# Side chains at the interface of a minibinder and a Salinisphaera UPF0125 protein

The target is the UPF0125 protein SSPSH_002329 from Salinisphaera, or possibly one domain of it. The site spans several of its strands and the loops beside them, and the binder is a helical miniprotein of 65 residues.

Target sequence: MSESIDIEVVLALPDECLRRHIRLNTPASAAVALQASGLDRAYRERVGEDTPPLGVYGRKIKPDYLLKSGDRLEIYRPLTADPRQRRRARADARRRGETADSDGSSSG

Starting binder: SLEERIYRYWIAFQRYRIMKSAGELTRRELKIFAGIIEFLIENLPDEYEELLRVVRKALEDIENQ

A model of the two together, with the target as the first chain:
């Protein structure tokens, strides 16, 4: 018998939860499941980062965590500010930071 | 710290939201979820407006039942 497991992968987006059901041969890491589901691409496009926080039934896990059949891999959005708000905040900090000591000439 | 607590609640919010969408929350867990939502609405800084929108939508869904 081939050894395969059934995994549900869920991405929590602002207006929806995307779900994919996939079957993988064991051993299967969370990273492999994320890629096989295609939700890593959706995450990157919607969040702009490559490495999402991951969980299994609410427990935080690392990408190398080995999944069991029936696991639900959960992809969380990190705590990330609105890009427009981040750009404005950086601009304001830069104006204030230019009067600061350590970065006065070259600005960090 | 407050920032660490905000992060933990944001992760918990997403966990409960996923559980709710799967029909897995008990009445007690729905109350916990509402408390997580309330904490985030009160404590997320303005720079997280997109995330606040998600949190507020979850509150509406609970209230509309």
């Amino acid at each position: 018998m081939s050894e395969s497991i059934d995994i549900e992968v869920v991405l929590a987006l602002p207006d929806e939860c995307l779900r994919r059901h996939i079957r993988l041969n064991t051993p299967a890491s969370a990273a492999v499941a994320l890629q096989a589901s295609g939700l890593d691409r959706a995450y990157r496009e919607r969040v702009g980062e490559d490495t999402p926080p991951l969980g299994v039934y609410g427990r935080k896990i690392k990408p190398d965590y080995l999944l069991k059949s029936g696991d639900r891999l959960e992809i969380y959005r990190p705590l990330t500010a609105d890009p427009r708000q981040r750009r404005r905040a950086r601009a304001d900090a830069r104006r204030r930071g230019e009067t600061a000591d350590s970065d006065g000439s070259s600005s960090g | 710290s407050l920032e660490e607590r905000i992060y933990r609640y944001w992760i918990a919010f997403q966990r409960y939201r996923i559980m709710k969408s799967a029909g897995e929350l008990t009445r007690r867990e729905l109350k916990i979820f509402a408390g997580i939502i309330e904490f985030l609405i009160e404590n997320l800084p303005d720079e997280y407006e997109e995330l606040l929108r998600v949190v507020r939508k979850a509150l509406e869904d609970i209230e509309n039942q």

All structures here are computed, and the effect of each mutation is inferred from a prediction rather than measured. Each variant is built on and compared with the parent sequence, meaning the best design up to that point. Mutations are always in the binder.

## The first and third helices

Gln14, in the binder's first helix, lies against target Tyr76 and Arg77 and hydrogen-bonds to the Arg77 backbone. Does Gln14 to Ile sacrifice binding strength?

Result: Yes, a great deal of predicted strength is lost. The variant cannot be placed on the target with confidence, so its contacts are unknown. A likely cause is that isoleucine has no side-chain amide to make the hydrogen bond.

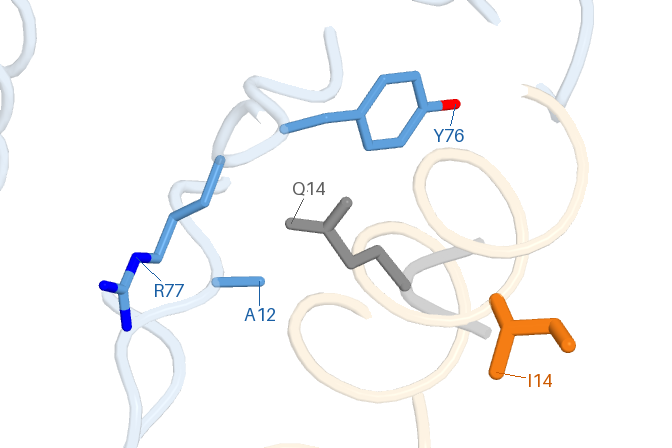
Gln14 to Ile, laid onto the parent pose, with the old side chain gray, the new one orange, and target Ala12, Tyr76 and Arg77 blue. Dashes in these pictures mark polar contacts in a single prediction; the text follows the consensus of the predictions, so the two can differ.

Binder Val54, in the third helix, rests on target Pro14. Does the Val54 to Ile variant bind more tightly than the parent sequence?

Result: No, it is predicted to bind about as tightly. Isoleucine meets the same proline, and its extra carbon seems to add little. Valine stays.

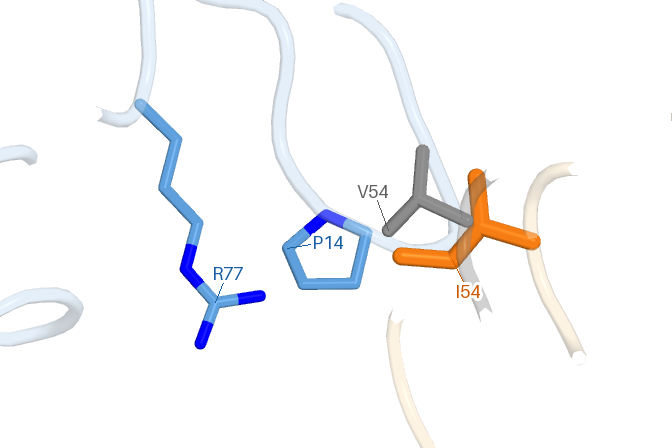
Val54 to Ile, beside target Pro14 and Arg77.

Met19, in the binder's first helix, only grazes target Arg72. Would you keep the Met19 to Glu variant or drop it?

Result: Drop it; predicted binding suffers. A glutamate near an arginine might seem attractive, but no reliable pose emerges, so contacts cannot explain the loss.

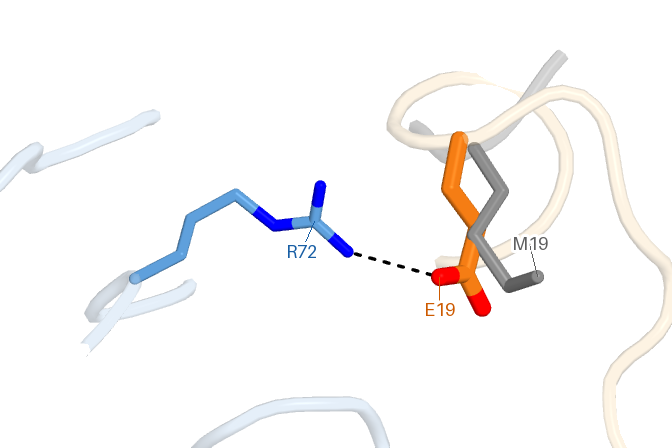
Met19 to Glu, with target Arg72.

Binder Ile11, also in the first helix, leans on target Tyr76. Does Ile11 to Leu strengthen binding?

Result: No, modelled binding stays about the same. Leucine still covers the tyrosine, as suits a hydrophobic side chain of equal size, although binder Tyr7 loses contact with target Leu79.

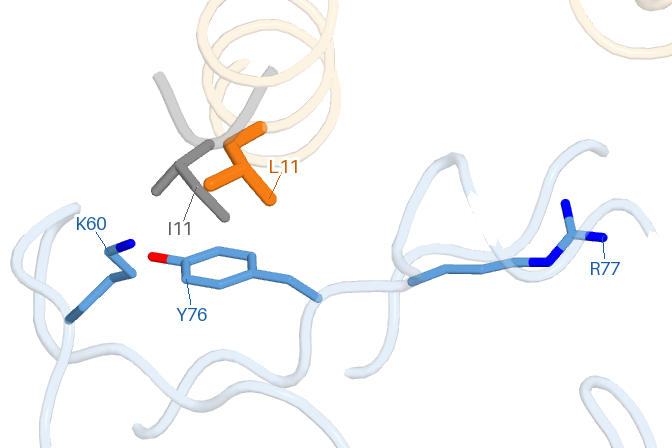
Ile11 to Leu, near target Lys60, Tyr76 and Arg77.

The parent sequence retains Ile11 against target Tyr76. How does Ile11 to Met change affinity?

Result: It probably leaves predicted affinity unchanged, and isoleucine stays. Methionine also reaches Tyr76, suggesting that several hydrophobic shapes serve here. Binder Leu44 replaces Tyr7 on target Leu79, while contacts from binder Ile18 to target Ala12 and from binder Ser21 to target Arg19 lapse.

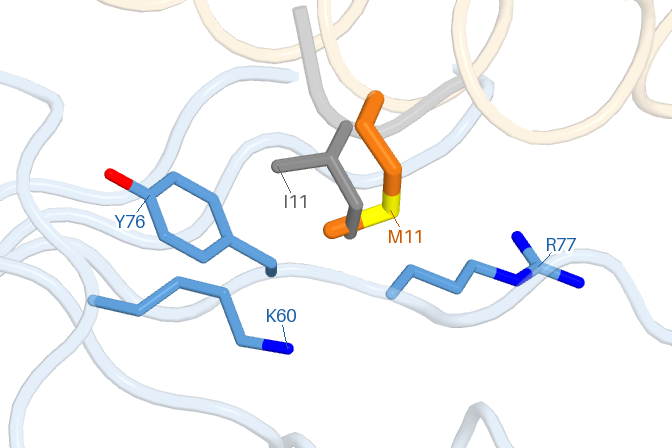
Ile11 to Met, near target Lys60, Tyr76 and Arg77.

Arg17, in the binder's first helix, hydrogen-bonds to the backbone of target Leu13 and Pro14. Does Arg17 to Gln sacrifice binding strength?

Result: No, predicted strength improves, and Gln17 joins the parent sequence. Glutamine keeps the bond to Leu13, and binder Arg15 gains contact with target Tyr76. Bonding to a backbone requires no charge, so a shorter, neutral side chain may do the job with less cost in lost flexibility.

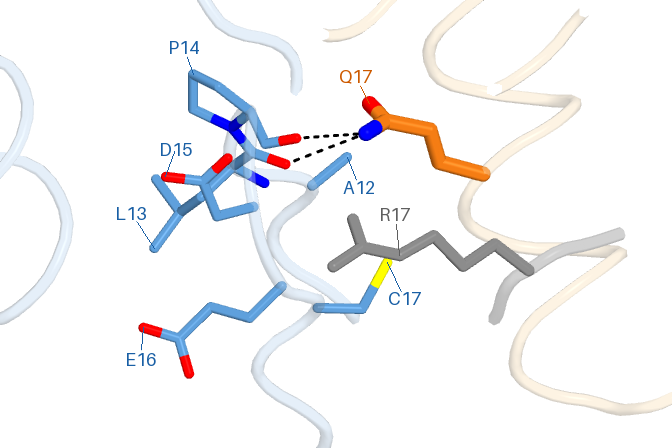
Arg17 to Gln, along the target stretch from Ala12 to Cys17.

In the same helix, binder Tyr7 now just brushes target Pro53 and Leu79. Binder Ile18 sits among target Val10, Ala12, Arg72 and Glu74, its backbone hydrogen-bonded to target Arg19. Does a variant with Tyr7 to Glu and Ile18 to Val bind more tightly than the parent sequence?

Result: No, it is predicted to bind less tightly. Val18 retains only Val10 and Arg72, and Glu7 scarcely reaches target Lys60. Binder Arg15 and Tyr48 also lose target Tyr76 and Ala81, respectively. Valine may underfill the patch on the strands, but either mutation could be responsible.

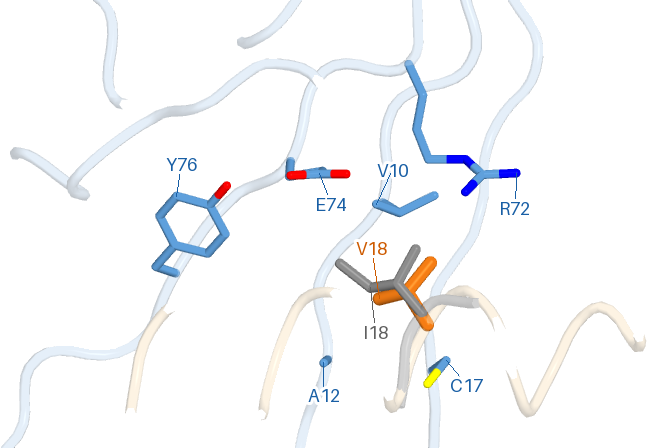
Ile18 to Val, facing target Val10, Ala12, Arg72 and Glu74.

## The second and third helices

Glu29, in the binder's second helix, has no lasting contact with the target. Would you keep the Glu29 to Asp variant or drop it?

Result: Keep it; predicted binding improves, and Asp29 is carried forward. Aspartate holds the same charge on a shorter side chain and makes no steady contact either, so the interface does not explain the gain.

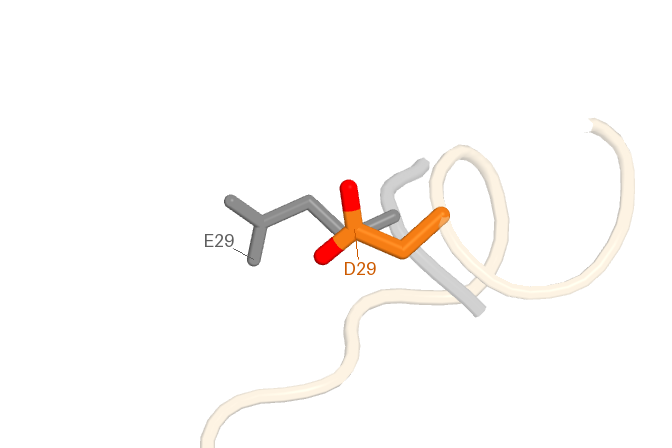
Glu29 to Asp, with no target residue close enough to draw.

In the third helix, binder Leu51 lightly touches target Leu79 and Thr80, and binder Val54 rests on target Pro14. Do Leu51 to Pro and Val54 to Leu together strengthen binding?

Result: Yes, they greatly strengthen predicted binding, and both enter the parent sequence. Pro51 settles against Leu79, while Leu54 and binder Glu50 both meet Pro14. Binder Gln17 gives up its bond to target Leu13. Proline is often tolerated near the start of a helix and may set its position, while leucine may fit Pro14 better than the beta-branched valine and isoleucine. Neither mutation can be credited alone.

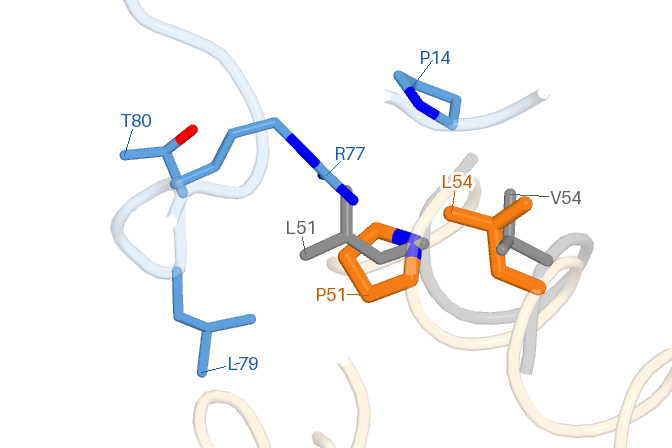
Leu51 to Pro and Val54 to Leu, with target Pro14, Arg77, Leu79 and Thr80.

## The first helix and the loop after it

Binder Ile6 skims target Leu79, and binder Gln14 contacts target Tyr76 and Arg77, bonding to the latter's backbone. How do Ile6 to Leu and Gln14 to Met change affinity?

Result: They probably lower it, according to the prediction. Leu6 remains marginal, and Met14 touches target Ala12, Tyr76 and Arg77 without the hydrogen bond. Binder Glu49 also comes near the like-charged target Asp82. The missing bond would fit the result with Ile14, though the paired mutations leave the cause open.

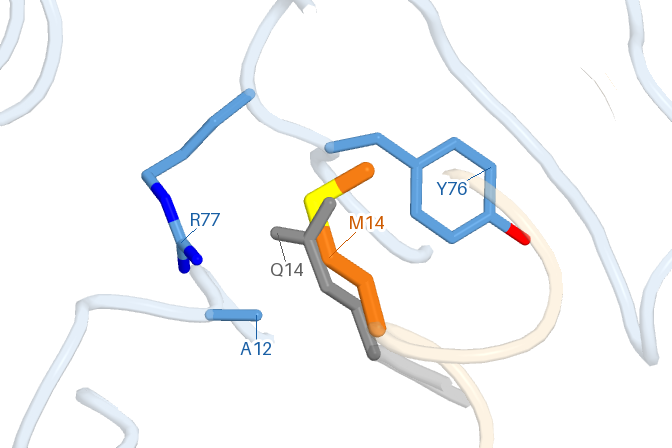
Gln14 to Met, beside target Ala12, Tyr76 and Arg77.

Glu24, in the loop after the binder's first helix, forms a salt bridge with target Arg72. Does the Glu24 to Phe variant bind more tightly than the parent sequence?

Result: No, it is expected to bind far less tightly. Phenylalanine finds no stable partner, and binder Glu50 leaves target Pro14. The likely cost is a charge pair given up with nothing in return.

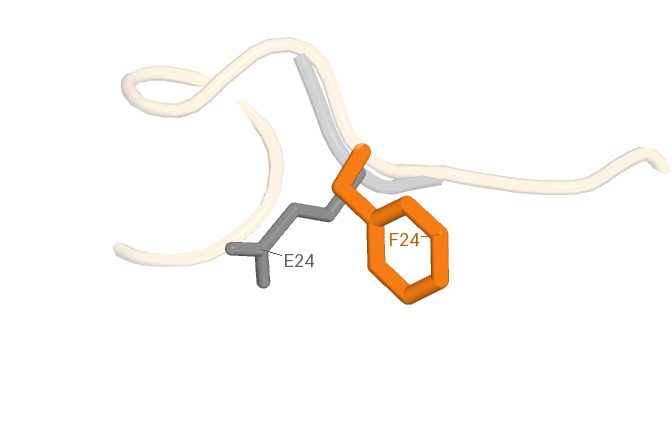
Glu24 to Phe, with the parent binder laid onto the new pose and no target residue near enough to draw.

Arg15, in the binder's first helix, lies across target Tyr57, Gly58 and Tyr76 and forms a salt bridge with target Glu74, close to the positive target Arg72. Binder Ala22 hardly reaches target Arg19 and Arg72. Would you keep a variant with Arg15 to Gln and Ala22 to Trp, or drop it?

Result: Drop it; predicted binding suffers badly. Gln15 makes only glancing contacts, Trp22 presses on target Val10, Arg19 and Arg72, and the pose shifts. Binder Gln17, Ile18 and Ser21 lose hydrogen bonds. The added bulk, the missing salt bridge or both may unseat the helix.

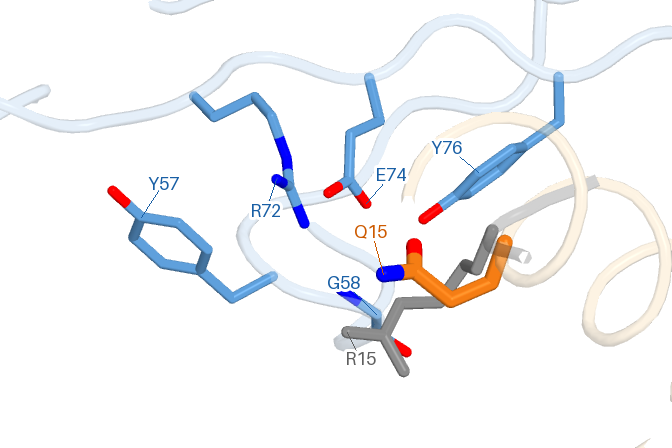
Arg15 to Gln, among target Tyr57, Gly58, Arg72, Glu74 and Tyr76.

Earlier in that helix, binder Trp10 covers target Arg77 and Leu79 and hydrogen-bonds to the Arg77 backbone, while binder Ile11 meets target Tyr76. Do Trp10 to Val and Ile11 to Thr strengthen binding?

Result: No, computed binding gets much weaker. Thr11 still touches Tyr76, but Val10 reaches only Leu79, and binder Gln17 loses its bond to target Pro14. Losing the hold on Arg77 is a plausible cause, although this variant cannot separate the mutations.

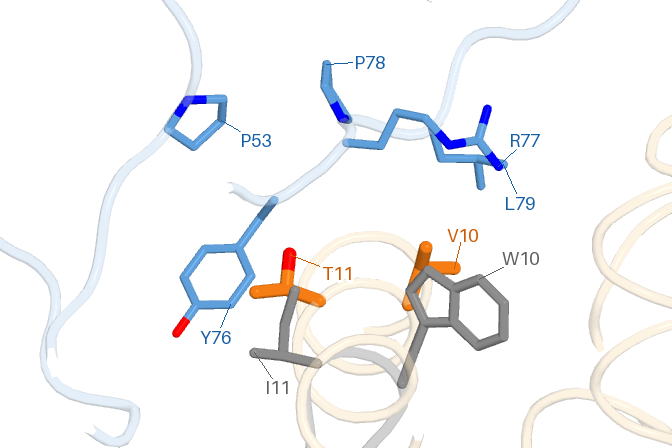
Trp10 to Val and Ile11 to Thr, with target Pro53 and Tyr76 through Leu79.

Binder Arg15 pairs with target Glu74 while spanning target Tyr57, Gly58 and Tyr76. How does Arg15 to Val change affinity?

Result: It probably lowers modelled affinity. Valine keeps Gly58 and Tyr76 but loses Tyr57 and the salt bridge. Together with the variant carrying Gln15, this suggests that arginine's reach and charge suit the position.

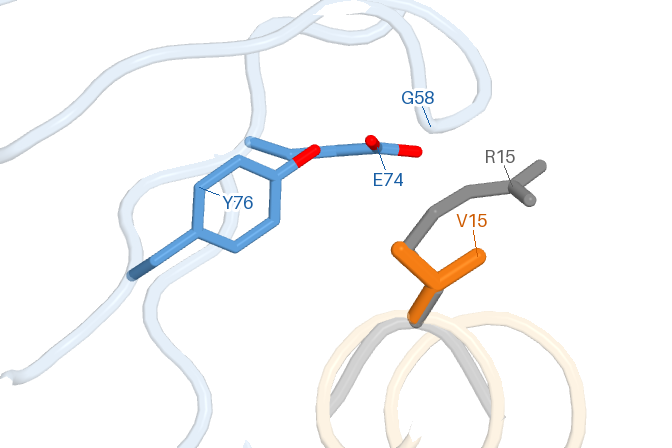
Arg15 to Val, with the parent binder laid onto the new pose, near target Gly58, Glu74 and Tyr76.

Binder Trp10 lies over target Arg77 and Leu79 and bonds to the Arg77 backbone. Does Trp10 to Val on its own sacrifice binding strength?

Result: Yes, predicted strength falls sharply even with binder Ile11 intact. Valine again touches only Leu79. Tryptophan probably suits this loop because it offers both a broad ring for packing and an NH group for the backbone, and valine has neither.

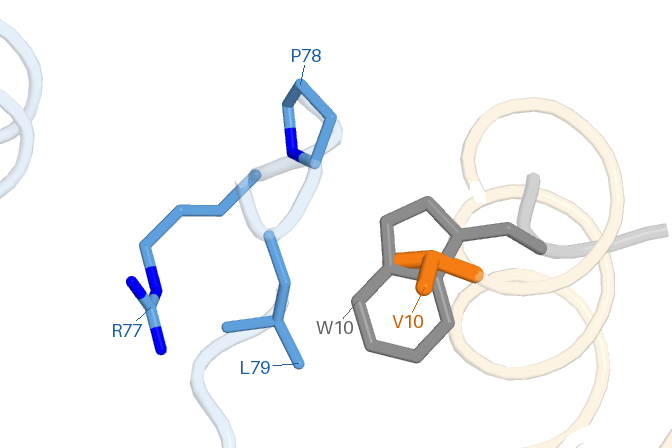
Trp10 to Val, beside target Arg77, Pro78 and Leu79.

One helical turn away, binder Tyr7 now rests against target Pro78 and Leu79. Does the Tyr7 to Phe variant bind more tightly than the parent sequence?

Result: No, less tightly in the prediction. Phe7 has no consistent contact, and binder Gln17 loses its bond to target Pro14. The hydroxyl may help position the ring, though no hydrogen bond from it to the target is seen.

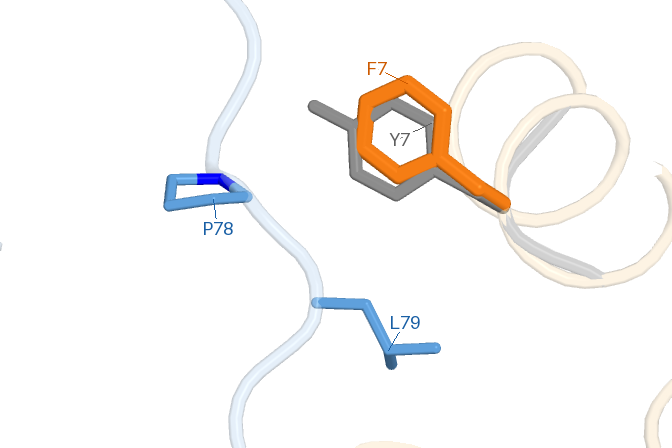
Tyr7 to Phe, with the parent binder laid onto the new pose, beside target Pro78 and Leu79.

Binder Ile18 nestles among target Val10, Ala12, Arg72 and Glu74, with its backbone bonded to target Arg19. Would you keep the Ile18 to Ala variant or drop it?

Result: Drop it; predicted binding is much poorer. Alanine reaches only Val10, and binder Arg15 trades its salt bridge for a bond to the backbone of target Tyr57. As the variant carrying Val18 also suggests, these strands seem to need a sizeable hydrophobic side chain over them.

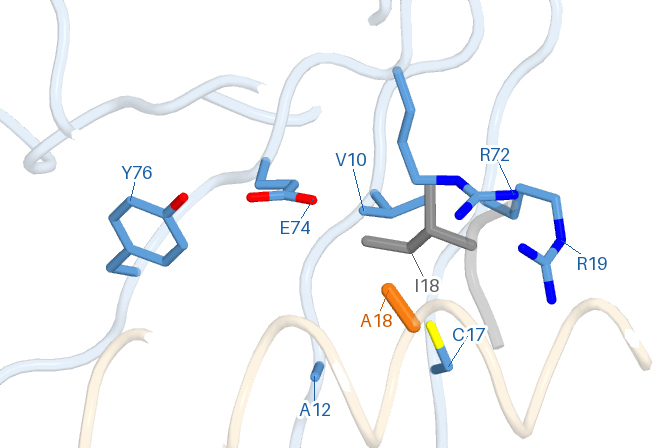
Ile18 to Ala, facing target Val10, Ala12, Arg19, Arg72 and Glu74.

## Along the target loop from Tyr76 to Ala81

Tyr48, in the loop before the binder's third helix, lies along target Leu79, Thr80 and Ala81. Does Tyr48 to Phe strengthen binding?

Result: No, predicted binding gets far weaker. Phenylalanine touches the same residues, so local contacts do not explain the loss. Farther away, binder Arg15 loses its salt bridge to target Glu74 and binder Gln17 its bond to target Pro14, hinting that the hydroxyl affects how the binder sits.

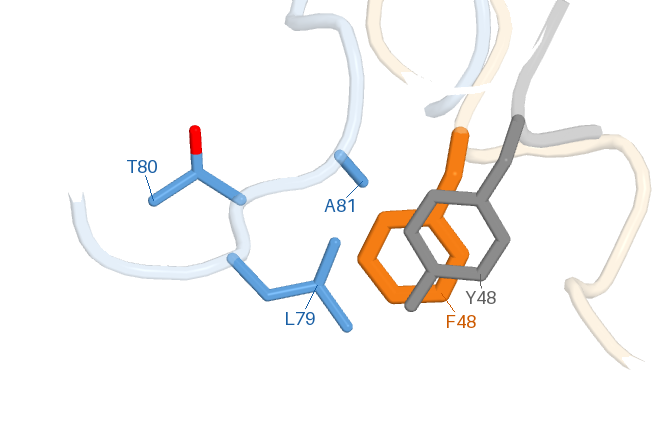
Tyr48 to Phe, against target Leu79, Thr80 and Ala81.

Binder Gln14 touches target Tyr76 and Arg77 and bonds to the Arg77 backbone, while Leu44, in a binder loop, contacts target Leu79. How do Gln14 to Asp and Leu44 to Val change affinity?

Result: They probably lower it a great deal, as computed, and no trustworthy pose remains. Aspartate is shorter than glutamine and, when charged, cannot donate a hydrogen bond, while valine may fall short of Leu79. Their separate effects are unknown.

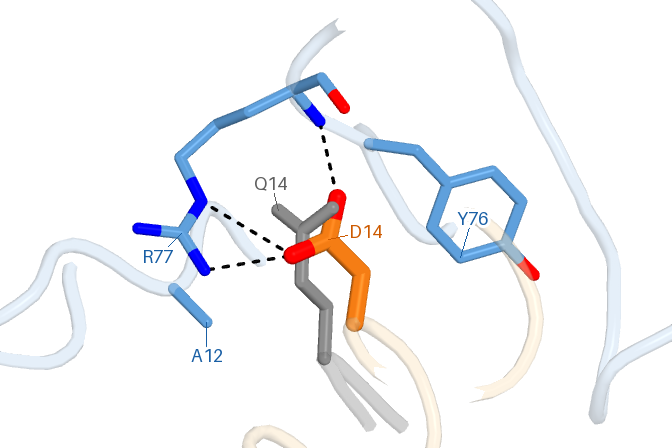
Gln14 to Asp, with target Ala12, Tyr76 and Arg77.

## The whole interface

The best design carries Arg17 to Gln, Glu29 to Asp, Leu51 to Pro and Val54 to Leu. It has a confidently modelled interface and is predicted to bind far better than the starting binder.

Final binder: SLEERIYRYWIAFQRYQIMKSAGELTRRDLKIFAGIIEFLIENLPDEYEEPLRLVRKALEDIENQ

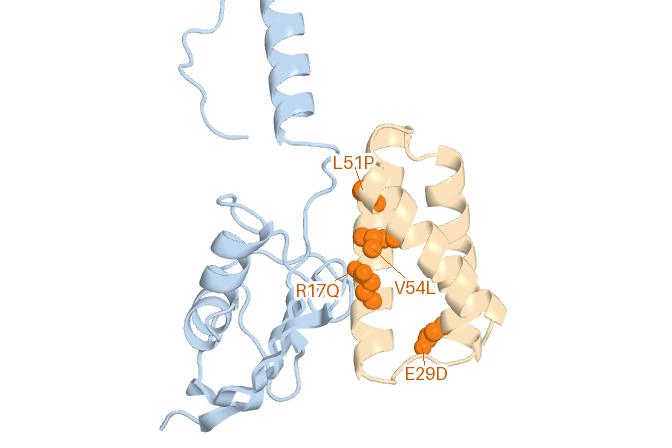
The final complex, with the target pale blue, the binder pale orange, and side chains that differ from the start as orange spheres.

The predictions favor a binder whose first helix combines packing with hydrogen bonds to the target's backbone. That means tryptophan at binder position 10 and glutamine at 14 against target Arg77, and glutamine over arginine at 17. They also favor a full-sized hydrophobic residue such as Ile18 over the strands, binder Arg15 and Glu24 opposite target Glu74 and Arg72, and tyrosine over phenylalanine at binder positions 7 and 48.

Binder Pro51 and Leu54 are favored as a pair, covering target Leu79 and Pro14, and binder Asp29 is preferred for no visible reason. Position 11 accepts isoleucine, leucine or methionine. The predictions argue against shrinking the large side chains at binder positions 10 and 18, removing the amide at 14, breaking either salt bridge, or placing glutamate at 19.